A tyrosine on a helix of the transcription antitermination protein NusB, from a gammaproteobacterium, marks the site considered here. With a nearby isoleucine and phenylalanine it forms a largely nonpolar patch, bordered by acidic residues and a glycine-containing loop.

The target has the sequence: MTESKTATKLKGARHQARAWLVQLLYQKQIADADIEALLAEARERDQFDDIDTEFFEVVLSEVLADTATLDALVADYSDIKAEQLDPIERSVLWLSLYELKYRHDVPVKVVINEAIELTKEFGGEDGHKFVNAVLDQAASQLRPNKS

The starting design, a minibinder of 88 residues, is: DEEEEERRRRRLRNMKEFIKLVKELIEELAEYREKNGDEGVEEFIEKLVERMMEYSEDDEDFYKYVQRRKKFLLFLLRNFRFRERERE

Backbone model:
């Protein structure tokens, strides 16, 4: 178990930040929490110091300020209205589209791989193919010369 | 395509039912925490998830939907400290 815990921690403080972001974005969709309450809750968790906290706090704030834009991007790249999406998939897409559009320091392949991994972990097999298709389309539009 | 539409309808149906149940579990958890604080909360969360799994057994398709999301559901409930009372 010690090696498993160490491997999980080395796998990424940023991956864990993304997992927290997906969960809080899901929580926002079903419980209508305000951002200050979500941030306060997250900061009290025992593992807060184990995640990439700068990435977490900045990204949460910016995604929640821009959900209408991110939903419009989902609509542009799929046949499904955003409000009809599984909230896990919508949360992953909000996060990943934000990163593609605004976090040019994160490679496209990393954004897409992380999104697929999170979807598989949280939502199962069918969700990750949809997420991949949306992000593939989005990357070609938002990052035309990226790797 | 008719097969794609059927898949979309099943998924939407499962999604709506899942969200309805998750909201019910969150409300029960909030009530539990209000009365008990954090005492016994992990065992209570496990009981909530077990009950949702049992409820889902009547529909094999929905059961698989819930089973695939069990890890997320536990993650959500274990980290959910949303304060329903402050929204008053």
């Amino acid at each position: 178990m010690t090696e498993s815990k160490t491997a999980t921690k080395l796998k990424g403080a940023r991956h864990q930040a993304r997992a927290w972001l997906v969960q809080l974005l899901y929580q926002k969709q079903i419980a209508d929490a305000d951002i200050e309450a979500l941030l306060a809750e997250a900061r009290e968790r025992d593992q807060f110091d184990d995640i990439d906290t700068e990435f977490f706090e900045v990204v949460l704030s910016e995604v929640l300020a821009d959900t209408a834009t991110l939903d419009a991007l989902v609509a542009d790249y799929s046949d499904i209205k955003a409000e009809q999406l599984d909230p896990i998939e919508r949360s992953v897409l909000w996060l990943s589209l934000y990163e593609l559009k605004y976090r040019h320091d994160v490679p496209v392949k990393v954004v897409i791989n992380e999104a697929i991994e999170l979807t598989k972990e949280f939502g199962g097999e069918d969700g990750h193919k949809f997420v991949n298709a949306v992000l593939d389309q989005a990357a070609s539009q938002l990052r035309p010369n990226k790797s | 395509d008719e097969e794609e539409e059927e898949r979309r309808r099943r998924r939407l149906r499962n999604m709506k039912e899942f969200i309805k149940l998750v909201k019910e579990l969150i409300e029960e958890l909030a009530e539990y925490r209000e009365k008990n604080g954090d005492e016994g909360v992990e065992e209570f969360i496990e009981k909530l998830v077990e009950r949702m799994m049992e409820y889902s057994e009547d529909d094999e398709d929905f059961y698989k939907y819930v089973q695939r999301r069990k890890k997320f559901l536990l993650f959500l409930l274990r980290n959910f400290r949303f304060r329903e009372r402050e929204r008053e």

Every structure and outcome described here is computed, and none rests on a measurement. Each candidate is made by editing the best binder so far, called the working design. At the outset, the binder's first helix lies against target residues 84 to 89 and Ile30, while its third crosses the patch formed by the target's Tyr26, Ile88 and Phe122.

The first candidate combines Phe72Val and Phe82Met. Phe72, in the binder's third helix, touches target Gln23, Tyr26, Ile88 and Phe122, while Phe82, in its tail, rests on target Ala31 and Ala33. This variant is predicted to bind less tightly than the working design. Valine reaches only Tyr26 and Ile88, and methionine finds no lasting partner. Reduced nonpolar burial is a plausible cause, although it cannot be assigned to either edit alone.

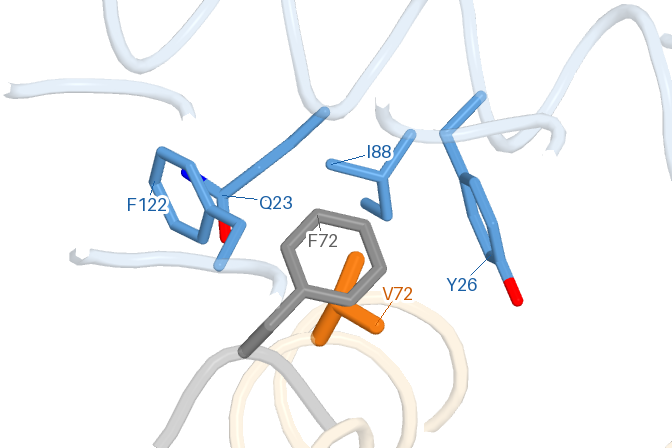
Phe72Val is shown with the old side chain in gray, the new one in orange, and target Gln23, Tyr26, Ile88 and Phe122 in blue. The close-ups each come from a single predicted structure, whose polar contacts are dashed; a bond that most other predictions lack is treated as absent in the text.

Arg68Thr and Arg69Asn replace adjacent arginines in the third helix. Arg68 lies against target Gly124; Arg69 forms a salt bridge with target Asp86, touches Ile88 and Gly123, and hydrogen-bonds to the Gly123 backbone. According to the model, the pair likely diminishes binding greatly. Threonine still meets Gly124, but asparagine only grazes Asp86 and Ile88. In this pose, a short neutral amide seems unable to replace the reach and charge of Arg69.

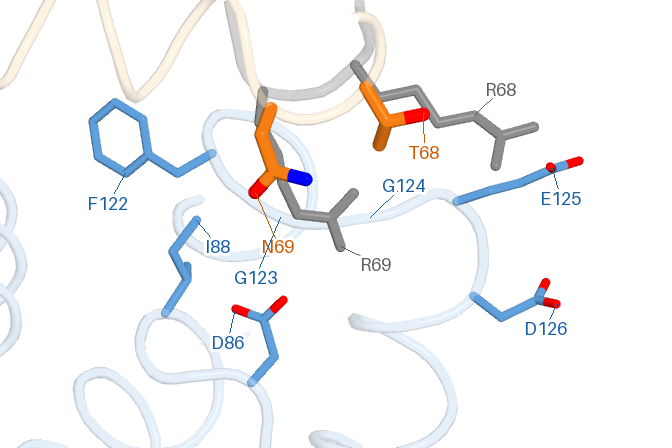
Arg68Thr and Arg69Asn appear beside target Asp86, Ile88 and residues 122 to 126.

Another candidate pairs Arg69Asn with Phe72Ser, editing both the partner of target Asp86 and the ring over the Tyr26 patch. When these edits are modeled, the stability of the complex is essentially unaffected, and the working design is retained. The binder shifts, however. Its Ser72 hydrogen-bonds to target Tyr26 and, backbone to backbone, to Phe122, while its Arg68 takes over the salt bridge to Asp86. This rearrangement may compensate for the two missing side chains.

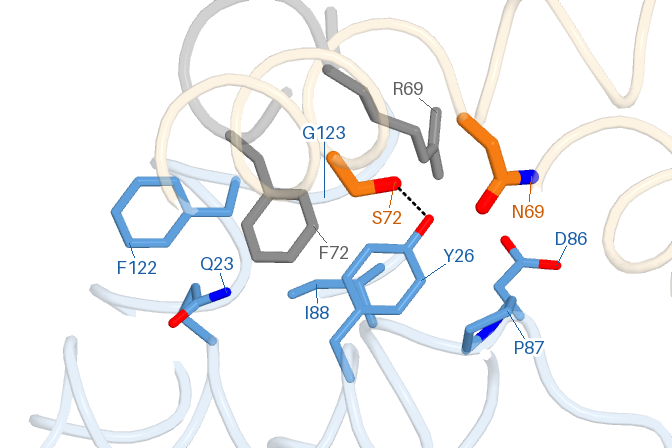
Arg69Asn and Phe72Ser are shown with target Tyr26, Asp86, Ile88 and Phe122.

Arg68Ile and Phe72Tyr alter the residue beside target Gly124 and add a hydroxyl to the ring facing target Tyr26 and Ile88. For this variant, the interface is predicted to bind far worse. No reliable pose emerges, so contacts cannot explain the result. Burying a hydroxyl without a partner can be costly, but that remains conjecture here.

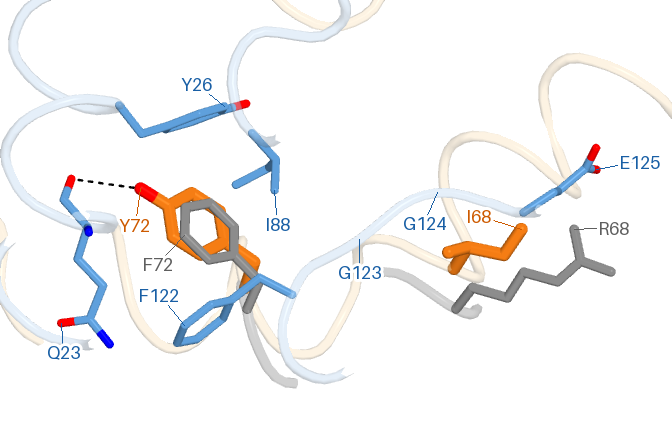
Arg68Ile and Phe72Tyr are drawn with target Tyr26, Ile88, Phe122 and Gly124.

Ile19Gln places an amide in the first helix, where isoleucine rests on target Pro87. Its computed effect is to reduce binding. Glutamine contacts target Ile30 instead, and binder Asn79 loses target Arg45. New polar contacts elsewhere, including a salt bridge from binder Arg11 to target Asp126, apparently do not make up for removing a hydrocarbon side chain from these nonpolar surroundings.

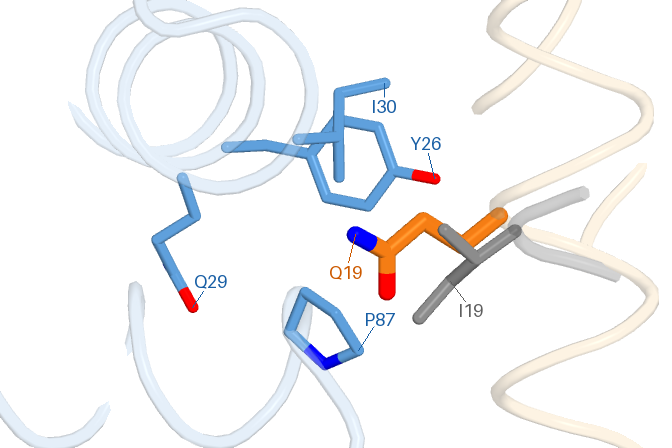
Ile19Gln is shown among target Tyr26, Gln29, Ile30 and Pro87.

Phe75Asn and Phe82Leu replace a third-helix ring lying on target Ala19, Trp20, Gln23 and Phe122, and the tail ring on target Ala31 and Ala33. Following these edits, the modeled complex is less stable. Asparagine merely brushes Gln23, and leucine makes no persistent contact. Loss of the broad aromatic surface at position 75 probably contributes, though the two edits are not separated.

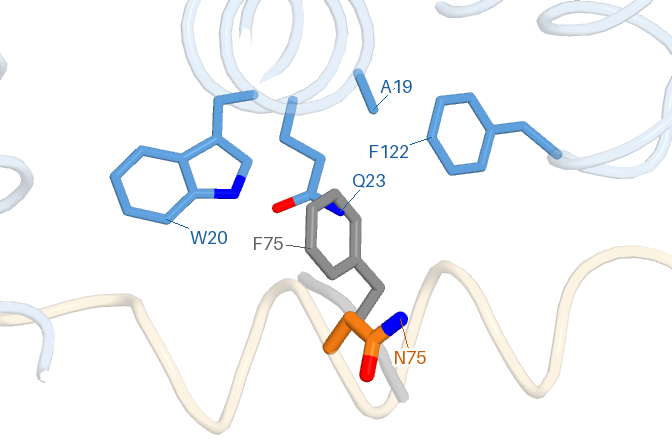
Phe75Asn appears against target Ala19, Trp20, Gln23 and Phe122.

Phe72Met and Leu76Lys change successive turns of the third helix, where both original residues touch target Gln23 and Tyr26. The variant is predicted to bind much less tightly than the working design. The binder cannot be placed with confidence, leaving no contacts to interpret. One possibility is that lysine brings a charge onto a surface that offers it no compensation.

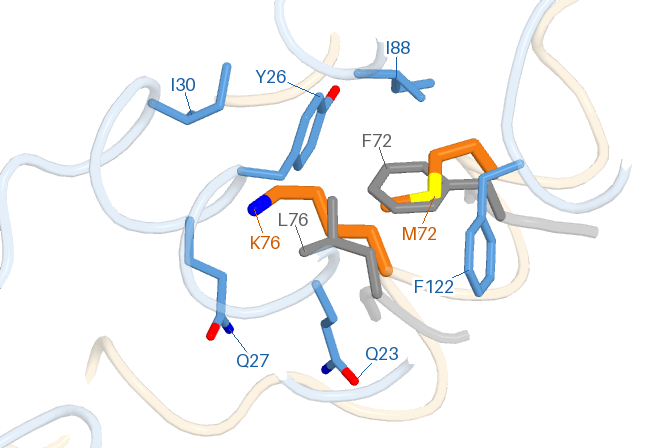
Phe72Met and Leu76Lys are shown with target Gln23, Tyr26, Ile30, Ile88 and Phe122.

Met15Ile edits a first-helix residue that extends along target Gln84, Leu85, Asp86 and Pro87. The model indicates that this likely enhances binding, and the candidate becomes the working design. Isoleucine touches only Asp86 and Pro87, while binder Lys23 gains a hydrogen bond to the backbone of target Ile30. A shorter, less flexible side chain may let the helix settle more favorably, even with a smaller footprint.

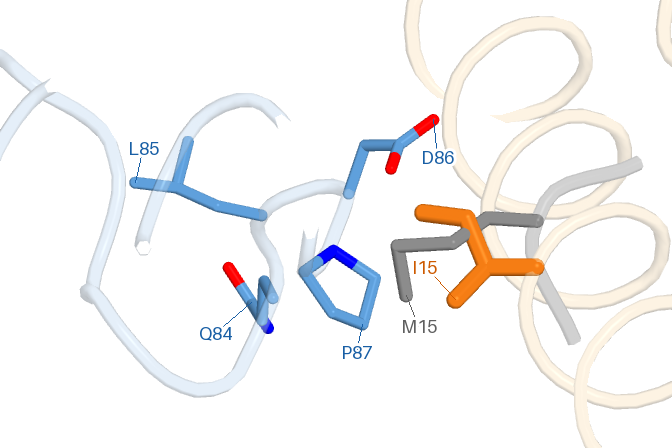
Met15Ile is drawn alongside target Gln84, Leu85, Asp86 and Pro87.

Arg81His changes a tail residue that lies against target Glu41 and forms a backbone hydrogen bond with it. In the model, the complex is about as stable as before, so the edit is not kept. Histidine only skims target Glu41 and Arg45, while binder Lys71 gains a salt bridge to target Glu121. Either the tail contact matters little or that bridge offsets its loss.

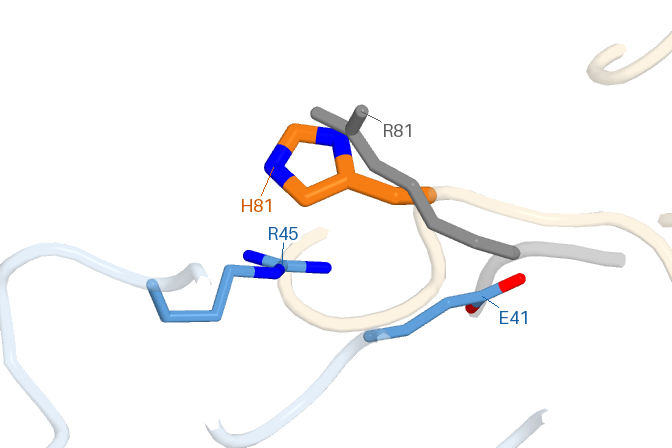
Arg81His is shown near target Glu41 and Arg45.

Arg11Ile and Arg81Phe replace the first-helix arginine that pairs with target Glu89 and the tail arginine at target Glu41. The resulting interface is expected to bind about as well, and the working design stands. Isoleucine has no stable contact, whereas phenylalanine lies on target Ala37 and Glu41 and makes a backbone hydrogen bond to Gln27. The Glu89 salt bridge thus appears dispensable, at least in this combination.

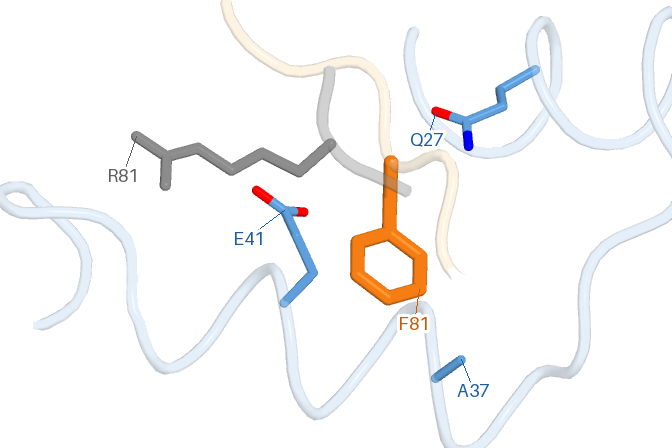
Arg81Phe appears with target Gln27, Ala37 and Glu41.

Ile15Asn and Phe80Lys put polar groups where the binder touches target Asp86 and Pro87 and, from the tail, Gln27. Their predicted effect is to leave binding much as it was, and neither is adopted. Asparagine keeps Pro87 and hydrogen-bonds to the backbone of target Leu85, and lysine still reaches Gln27. Binder Tyr65 and Arg69 lose hydrogen bonds, so gains and losses may cancel. Compactness may matter more than hydrophobicity at position 15.

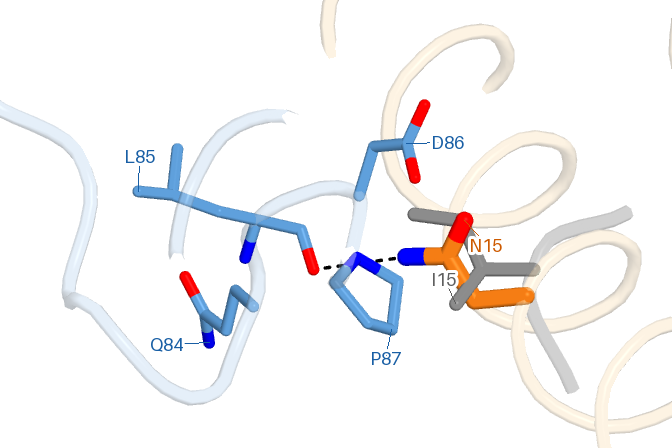
Ile15Asn is shown beside target Gln84, Leu85, Asp86 and Pro87.

Arg68His replaces an arginine that, in the working design, touches target Gly124 and forms a salt bridge with Asp126. After this edit, the computed complex is about equally stable, and arginine stays. Histidine preserves the Gly124 contact without the bridge, suggesting that this charge pair contributes little.

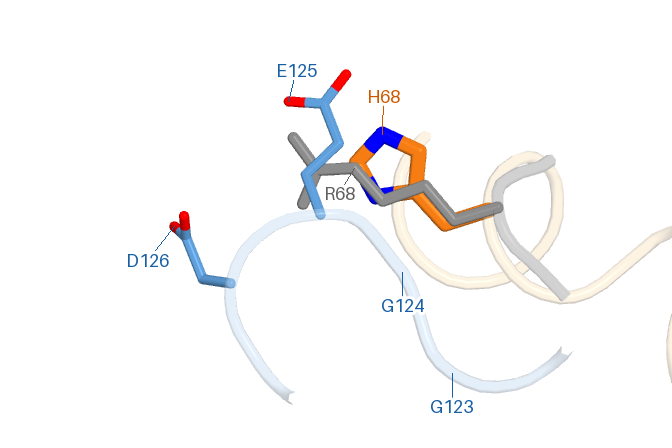
Arg68His is drawn against target Gly123, Gly124, Glu125 and Asp126.

Ile19Ser and Arg69Gln edit the binder's contact with target Ile30 and Pro87 and its link to target Asp86, Ile88 and Gly123. This candidate is predicted to bind far less tightly. Serine retains only Ile30, glutamine makes glancing contact with target Asp86, Ile88 and Phe122, and binder Lys23 lets go of Ile30. Weakening the hold of both helices at once may account for the size of the effect.

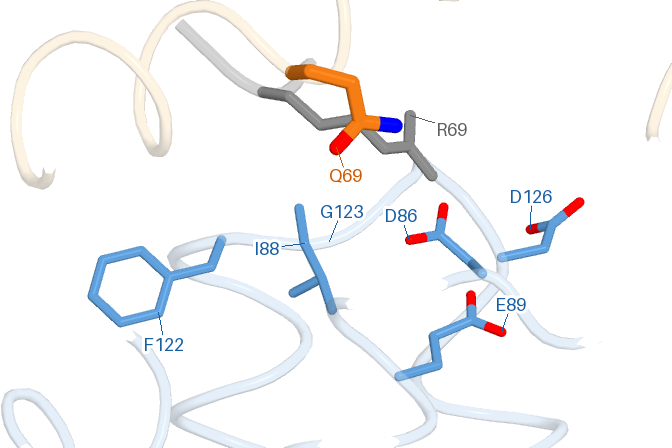
Arg69Gln is shown with target Asp86, Ile88, Phe122 and Gly123.

Arg11Phe and Arg68Glu exchange the arginines paired with target Glu89 and Asp126 for a ring and an acid, respectively. Judging from the model, they likely strengthen binding, and both join Met15Ile in the working design. Phenylalanine lies against target Asp86. Glutamate touches target Gly124 and Glu125 and hydrogen-bonds to the Glu125 backbone, despite the nearby like charge. These contacts may outweigh the lost salt bridges, but neither edit can be credited alone.

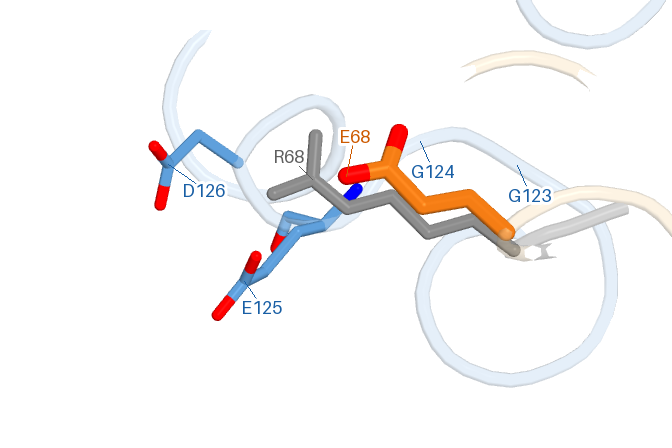
Arg68Glu appears beside target Gly123, Gly124, Glu125 and Asp126.

Phe82Asp and Arg87Leu fall in the tail, where neither original residue has a lasting target contact at this stage. Modeling them leaves the stability of the complex roughly unchanged, and they are not retained. Binder Phe18 gains contact with target Tyr26, but both new side chains remain unengaged, which probably explains the tolerance.

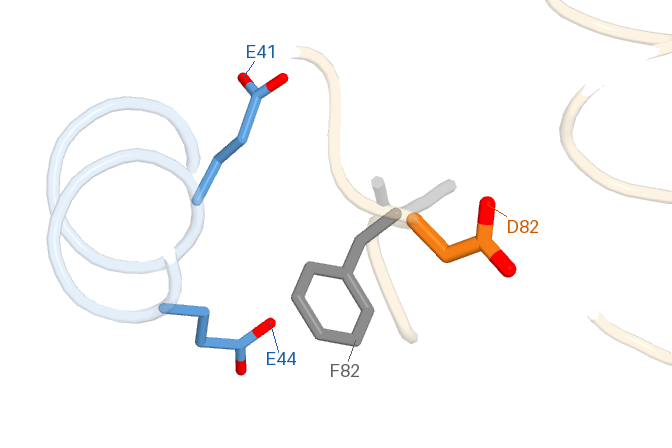
Phe82Asp is shown with target Glu41 and Glu44.

Arg7Lys, in the first helix, and Arg85Lys, in the tail, replace arginines with no consistent target partner. The interface is predicted to bind no differently, and the working design is unchanged. The lysines likewise find no partner, and they preserve the charge, so little effect would be expected.

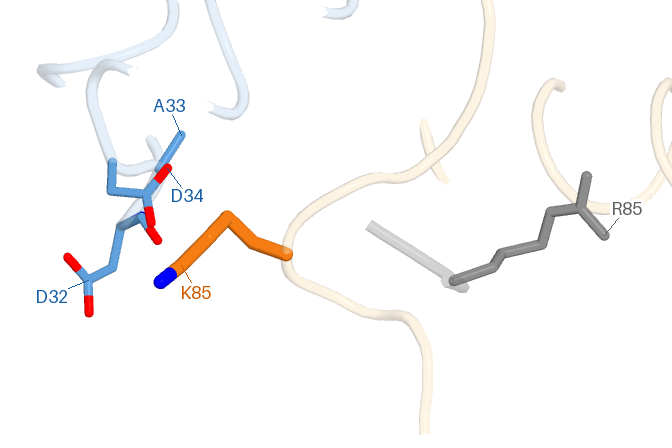
Arg85Lys is drawn near target Asp32, Ala33 and Asp34, with the old binder superimposed on the new pose.

Asn79Gly removes a side chain that rests on target Arg45 at the end of the third helix. In the prediction, this leaves binding essentially as it was, and the edit is not carried forward. Glycine makes a backbone hydrogen bond to Arg45, and binder Phe75 gains one to target Gln23, perhaps compensating for the lost packing.

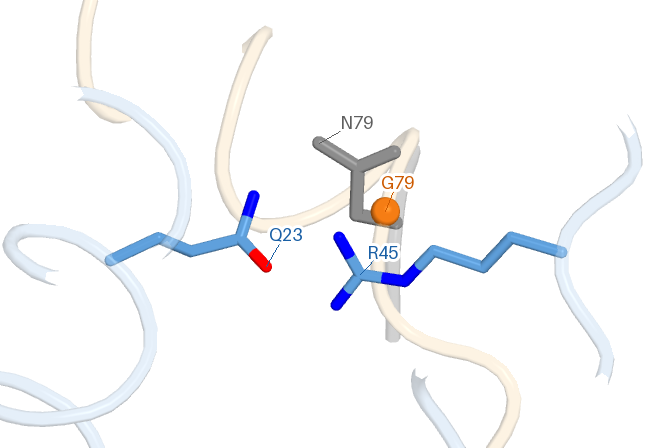
Asn79Gly is shown with target Gln23 and Arg45.

The best design overall carries Arg11Phe, Met15Ile and Arg68Glu. It is predicted to bind better than the starting design, with a confidently modeled interface.

Its sequence is: DEEEEERRRRFLRNIKEFIKLVKELIEELAEYREKNGDEGVEEFIEKLVERMMEYSEDDEDFYKYVQERKKFLLFLLRNFRFRERERE

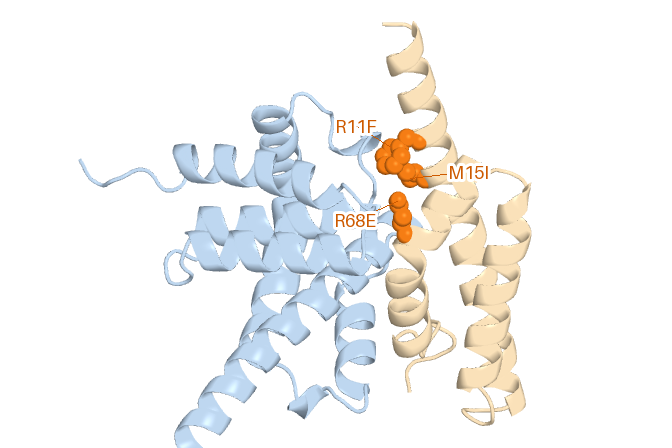
The final complex is shown with the target in pale blue, the binder in pale orange, and the side chains introduced by Arg11Phe, Met15Ile and Arg68Glu as orange spheres.

The predictions favor a binder whose third helix presents a nonpolar face, with Phe72 over target Tyr26, Ile88 and Phe122, Phe75 against target Ala19 and Trp20, and Leu76 beside target Tyr26. They also favor a long, positive side chain at binder position 69 to pair with target Asp86, which binder Tyr65 hydrogen-bonds as well. On the first helix, they prefer a compact residue at 15 and a hydrophobic one at 19, near target Pro87 and Ile30. An aromatic residue at 11 together with glutamate at 68 is preferred to two arginines, so not every acidic target residue calls for a salt bridge.

Binder positions from 79 onward appear comparatively tolerant. The changes to avoid, mostly judged from paired edits, are polar residues at 19, 75 or 76, shortening Arg69, and replacing Phe72. The exception, asparagine at 69 with serine at 72, holds its predicted binding in a shifted pose where another arginine reaches target Asp86.